Side-chain requirements of a nanobody against a RelE/StbE family toxin

The surface covered by the starting nanobody consists of a strand, the faces of two helices and part of a loop near the target's N-terminus. It belongs to a type II toxin-antitoxin system mRNA interferase toxin of the RelE/StbE family, from Hyphomicrobiales. All structures and binding effects described here are computed, and none is measured.

The target sequence is: MPTRTRTAVYPCATSGKSSALNISFTADALADLENIHGFISEHDRQSAQNTIARILQSIAMLEQFPLIGRPGRVRSTRELTIPGLPYFAVYRIASETEVDVIGVLHTRMIYPRQDH

The starting nanobody, of 122 residues, is: QVQLQESGGGLVQAGGSLRLSCAASGNILFIIKMGWYRQAPGKERELVAGITGNGNTNYADSVKGRFTISRDNAKNTVYLQMNSLKPEDTAVYYCAVLLITSDGNGRIEYYWGQGTQVTVSS

Co-folded model of the target and the binder:
Amino acid sequence: MPTRTRTAVYPCATSGKSSALNISFTADALADLENIHGFISEHDRQSAQNTIARILQSIAMLEQFPLIGRPGRVRSTRELTIPGLPYFAVYRIASETEVDVIGVLHTRMIYPRQDH
Amino acid sequence: QVQLQESGGGLVQAGGSLRLSCAASGNILFIIKMGWYRQAPGKERELVAGITGNGNTNYADSVKGRFTISRDNAKNTVYLQMNSLKPEDTAVYYCAVLLITSDGNGRIEYYWGQGTQVTVSS
Repeated sequence: MPTRTRTAVYPCATSGKSSALNISFTADALADLENIHGFISEHDRQSAQNTIARILQSIAMLEQFPLIGRPGRVRSTRELTIPGLPYFAVYRIASETEVDVIGVLHTRMIYPRQDH
Repeated sequence: QVQLQESGGGLVQAGGSLRLSCAASGNILFIIKMGWYRQAPGKERELVAGITGNGNTNYADSVKGRFTISRDNAKNTVYLQMNSLKPEDTAVYYCAVLLITSDGNGRIEYYWGQGTQVTVSS
């Protein structure tokens, strides 16, 4: 596949910071990621790092393919199953250029969240 | 604020070797992937090699078998071992890191180093 070695156009580079991908995480979604990392790290830090990396790589695809997830259980959300892992991401399409990740949950957890 | 510090470039004869390093520091929550790009005069920047946080690698066809990317996750550092260098490898090499910062903005962003010159003489 000769065109695959030609990389996709990347944002214009300057030292430090370049163009952002339009994917944002709510505080709850960041806490979910930190909790997943912490839980797995109690037994295997390498596995925790690998799991987080795979989750984030899948979520990063939403920049190009925001509709790849299924319509979610909560109105106006979508759910992206993380391939090969027992996790899914809950997100919403906030605008033509903005995706908000609002949660990252284990498939066996109760969802929607019930702590009121 | 995230800082990328590149090092290891220089002048080398064809057939020689160099090892590039790039250390990421600052308000980093998670690193998604790290990589090396290069830009020769008058050419577009191209991916040379990438490595994900879980260690999966990919390479440009022009460098496969000659270059090796690796990482040290404890130091947030990526390396590029460049062997069997050719004059066409002459370029400015840029470290790039895709990450989420710990300052609470929650965005996935690319950060780029200032670049390090690699010159391969015939």

Numbering is sequential along each chain and follows no antibody scheme. Each mutant is made from, and compared with, the best design so far, called the incumbent.

For I108->D, in CDR3, the prediction is that binding is sharply down. The isoleucine packs against target L21, I23 and F25 and forms a backbone hydrogen bond with I23, whereas the mutant cannot be placed reliably. A charge is probably costly to bury in this hydrophobic patch.

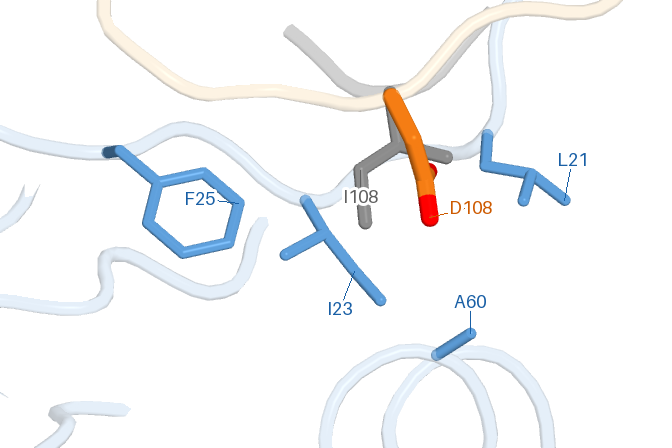
I108->D laid onto the earlier pose, with the old side chain gray, the new one orange and target L21, I23, F25 and A60 blue. The close-ups each come from a single predicted structure, whose polar contacts are dashed; the discussion ignores those that don't recur across predictions.

Introduced into the incumbent's CDR3, G106->L/Y110->R is predicted to loosen binding greatly. Binder G106 pairs its backbone with target F25, and binder Y110 rests on target Y10. No dependable pose remains, and the effects of the two replacements cannot be separated here.

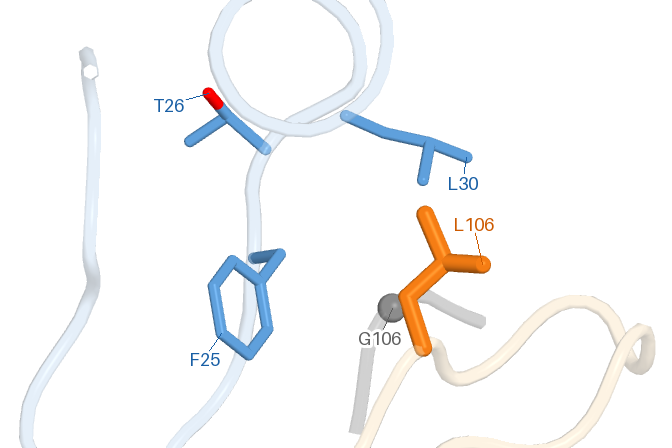
G106->L beside target F25, T26 and L30.

Against the incumbent, the CDR2 mutant N54->H loses on predicted affinity. The asparagine lies against target N50 and hydrogen-bonds to Q57. The bulkier ring may not reproduce that geometry, although the mutant's pose is too uncertain to tell.

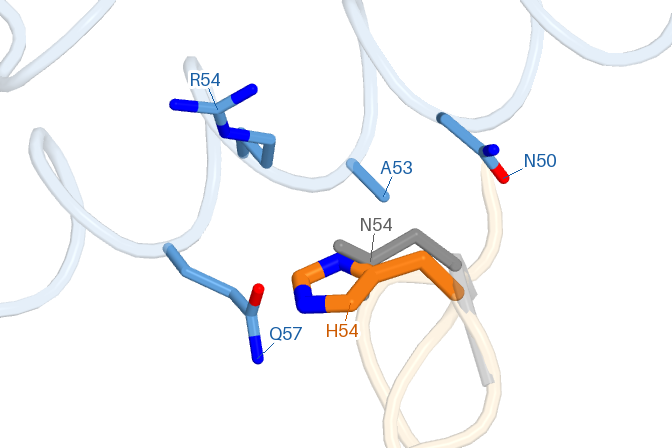
N54->H with target N50, A53, R54 and Q57.

The replacement I108->P is computed to weaken binding, and leaves no well-defined pose. Proline lacks an amide hydrogen and constrains the chain, so it plausibly disrupts the backbone pairing with target I23 as well as the surrounding packing.

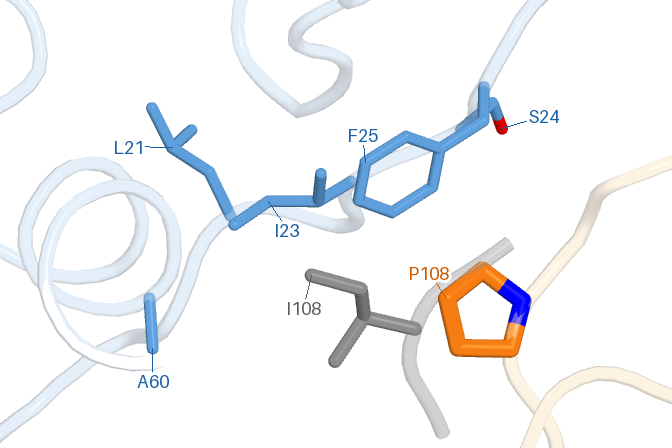
I108->P with target L21, I23, S24, F25 and A60.

For G53->S, in CDR2, modelled binding is down. The glycine only grazes target N50, A53 and Q57, and the serine mutant has no trustworthy placement. There may be little room for a side chain so near the helix, or the loop may need glycine's flexibility.

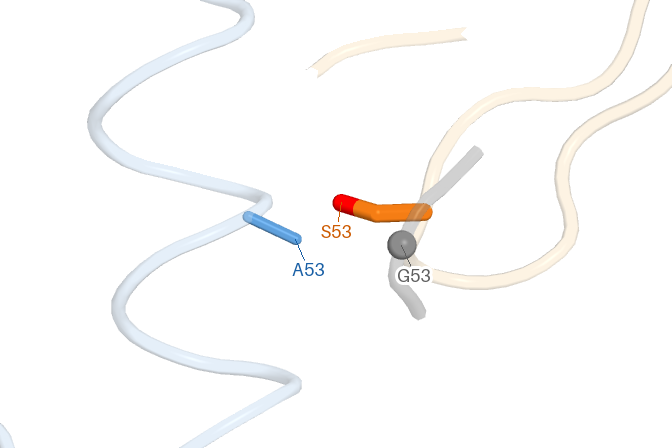
G53->S beside target A53.

Built into CDR3, N105->R is predicted to tighten binding, and this mutant becomes the incumbent. Neither residue holds a stable contact with the target at this stage. The pose shifts, but the contacts do not explain the gain.

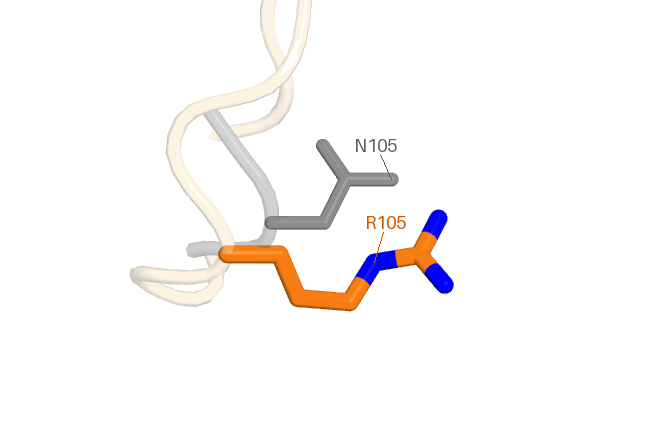
N105->R, with no target residue close enough to be drawn.

Against the new incumbent, G106->L alone loses heavily on predicted affinity. A backbone hydrogen bond to target F25 gives way to an unresolved pose. Leucine is thus damaging without any change at binder position 110, perhaps because only a very small residue lets CDR3 approach the strand.

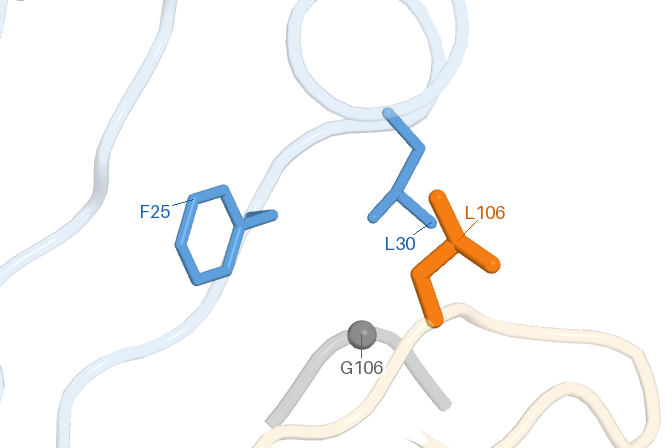
G106->L laid onto the earlier pose, with target F25 and L30.

With L98->F, in CDR3, computed binding is weakened. The leucine now only brushes target A60, while phenylalanine packs against it. Closer contact brings no benefit, and the contacts leave the loss unexplained.

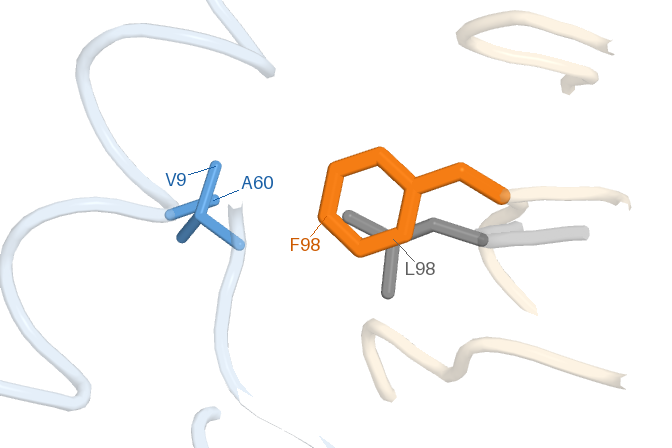
L98->F with target V9 and A60.

For I32->W, in CDR1, the prediction is a steep fall in binding. The isoleucine sits against target L56 and Q57, and the mutant finds no reliable pose. The indole is probably too large for this place on the helix.

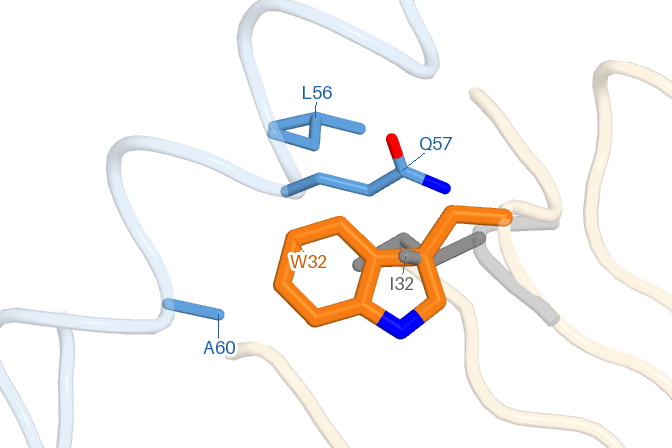
I32->W with target L56, Q57 and A60.

Placed in the incumbent, N54->F is expected to loosen binding. The ring packs against target A53, R54 and Q57, and binder W112 gains contact with target P11, but the hydrogen bond to Q57 and the packing on N50 disappear. Added nonpolar contact seems a poor exchange for these polar partners.

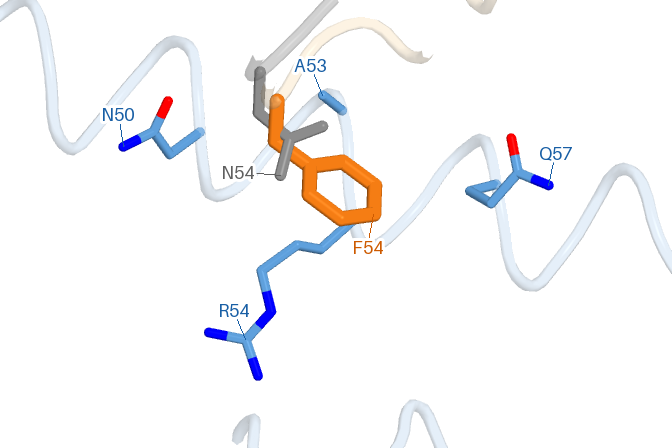
N54->F with target N50, A53, R54 and Q57.

Against the incumbent, N54->D wins on predicted affinity and is carried forward with R105. Aspartate keeps the contact with target N50 and the hydrogen bond to Q57, and adds packing against target R54. It has nearly the shape of asparagine, and its negative charge plausibly suits the neighbouring arginine.

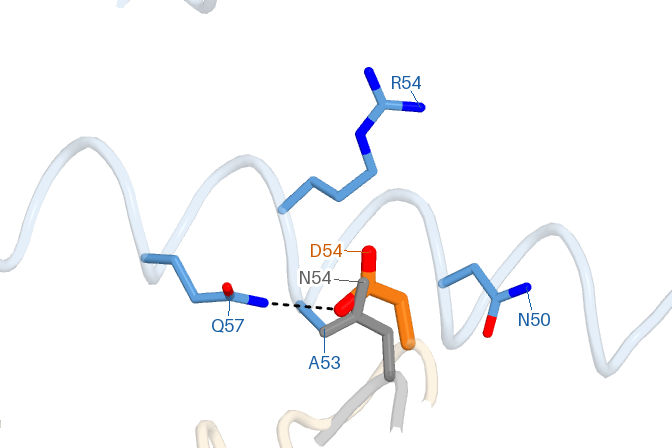
N54->D with target N50, A53, R54 and Q57.

The CDR3 replacement I100->V improves computed binding and joins the incumbent. Valine touches target F25 and L56 as isoleucine does, while binder Y110 gains contact with target A8. The shorter side chain may let the loop settle more comfortably.

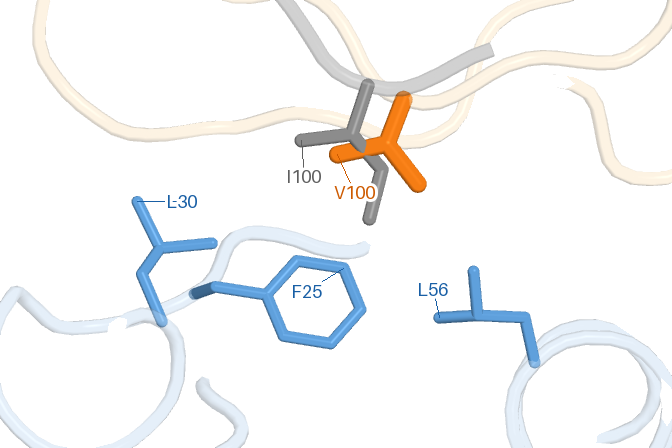
I100->V with target F25, L30 and L56.

For D54->G, predicted binding is down. Glycine merely skims target Q46, Q49, N50 and A53, giving up the hydrogen bond to Q57 and the packing on R54. Binder T52 also loses its contact with target Q57, which suggests that the aspartate helps to seat CDR2.

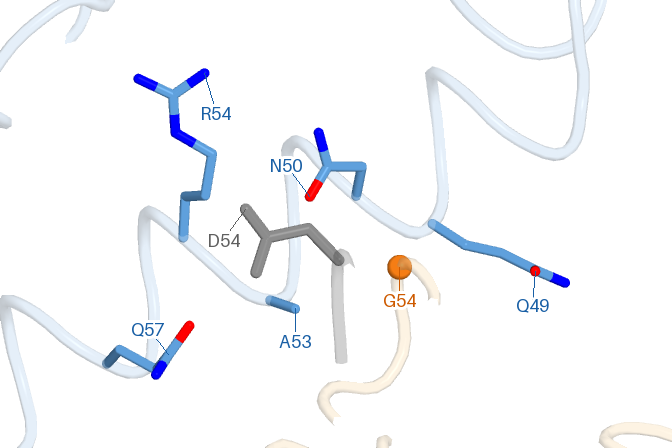
D54->G with target Q49, N50, A53, R54 and Q57.

Introduced into CDR3, R107->A/I108->G is predicted to loosen binding severely. Binder R107 has only glancing contact with target I23 and S24, whereas I108 bonds to the backbone of I23 and packs against I23, F25 and A60. The mutant cannot be placed with confidence. Loss of the isoleucine is the likelier cause, but it is not tested separately.

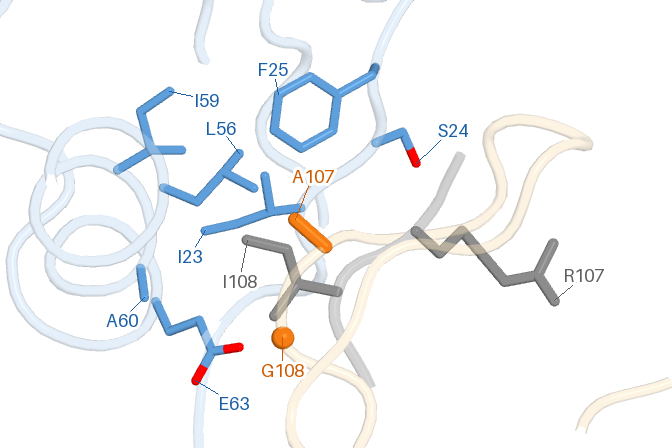
R107->A/I108->G with target I23, S24, F25, L56, I59, A60 and E63.

Against the incumbent, D54->L loses by a wide margin on modelled affinity. Leucine lies against target N50, A53, R54 and Q57 but offers neither a charge nor a side-chain hydrogen bond. The pose shifts, and binder Y110 loses its packing on target A8 and V9. Polarity again appears to matter more than bulk here.

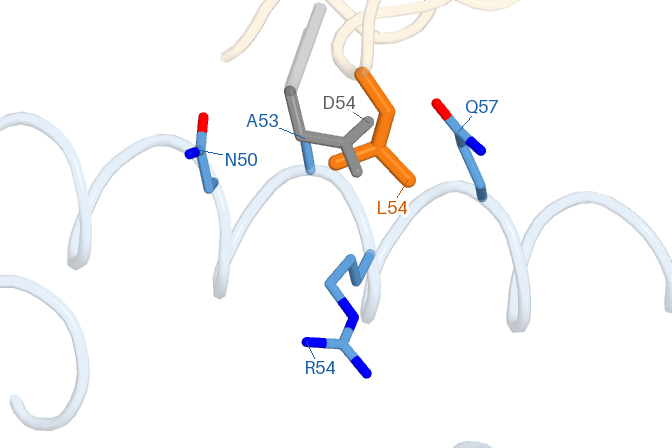
D54->L with target N50, A53, R54 and Q57.

With F30->Y/K33->S, in CDR1, computed binding is improved, and both replacements are kept. Tyrosine retains the phenylalanine's contacts with target L33, I52 and L56. Where the lysine has no lasting contact, serine hydrogen-bonds to the backbone of target V9 and packs against V9 and Y10. In the shifted pose, binder Y37 bonds to the backbone of target P11, binder D54 reaches target A53 and binder L98 meets target V9, while binder Y110 leaves target A8 and V9. A closer fit to the N-terminal loop may explain the gain, though neither replacement can be credited alone.

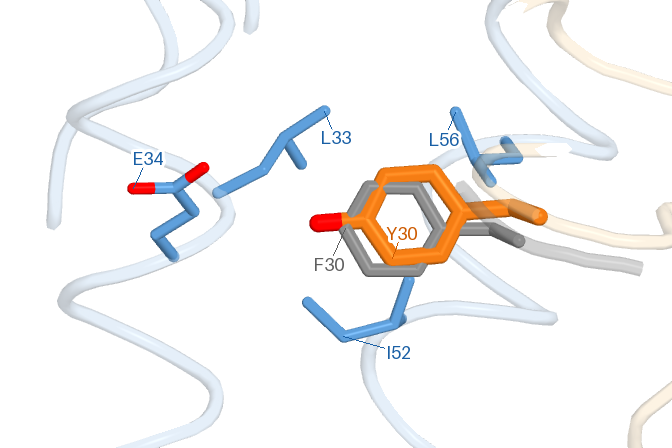
F30->Y with target L33, E34, I52 and L56.

For Y30->T/D54->G, predicted binding is far down, and no reliable pose is found. The mutant lacks both the ring that covers target L33, I52 and L56 and the acid that bonds to target Q57. D54->G is unfavorable alone in an earlier incumbent, so the threonine's share is uncertain.

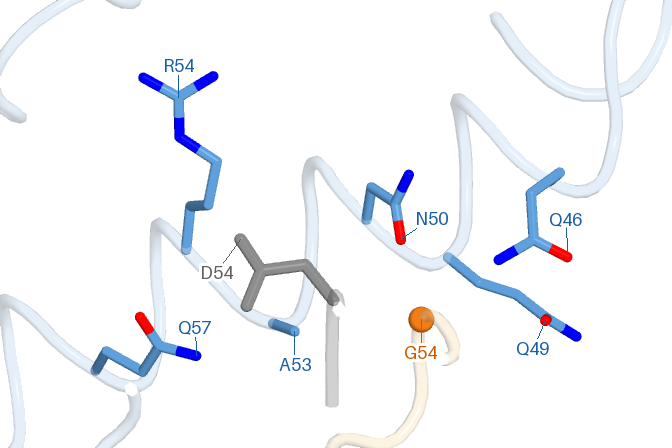
D54->G with target Q46, Q49, N50, A53, R54 and Q57.

The best design overall carries F30->Y/K33->S/N54->D/I100->V/N105->R. It is predicted to bind far better than the starting nanobody, and its interface is modelled with confidence.

Its sequence is: QVQLQESGGGLVQAGGSLRLSCAASGNILYIISMGWYRQAPGKERELVAGITGDGNTNYADSVKGRFTISRDNAKNTVYLQMNSLKPEDTAVYYCAVLLVTSDGRGRIEYYWGQGTQVTVSS

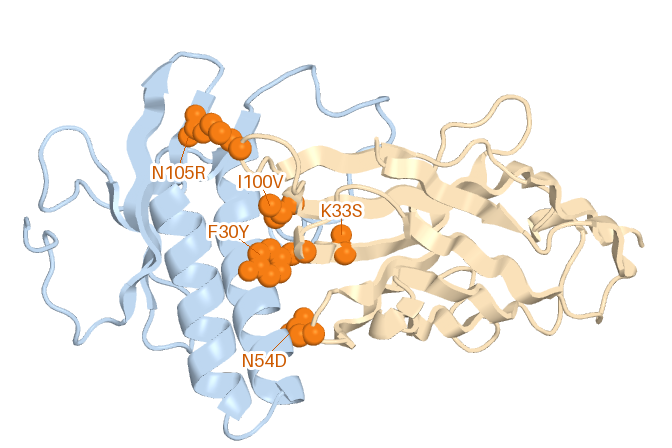
The whole final complex, with the target pale blue, the binder pale orange and the side chains that differ from the start as orange spheres.

Along the target's strand, the predictions favor a CDR3 that pairs its backbone with I23 and F25, using glycine at binder position 106 and the hydrophobic isoleucine at 108. The adjoining nonpolar surface, around target L56, is best covered by an aromatic ring at binder position 30 and modest branched side chains at 32 and 100. Arginine is favored at binder position 105, and in the final model it forms a salt bridge with target D100, although that contact is not seen when the arginine first enters.

Beside target R54 and Q57, the predictions favor a short, acidic hydrogen-bonding residue at binder position 54, preceded by glycine. The target's loop from V9 to P11 is held in the final model by binder S33, Y37, L47, L98, Y110 and part of CDR2, with a small polar side chain at 33 supported only in combination with Y30. The replacements to avoid in the binder are those that put charge or proline at 108, add bulk at 32, 53, 98 or 106, or exchange the polar side chain at 54 for a ring, a hydrophobe or glycine.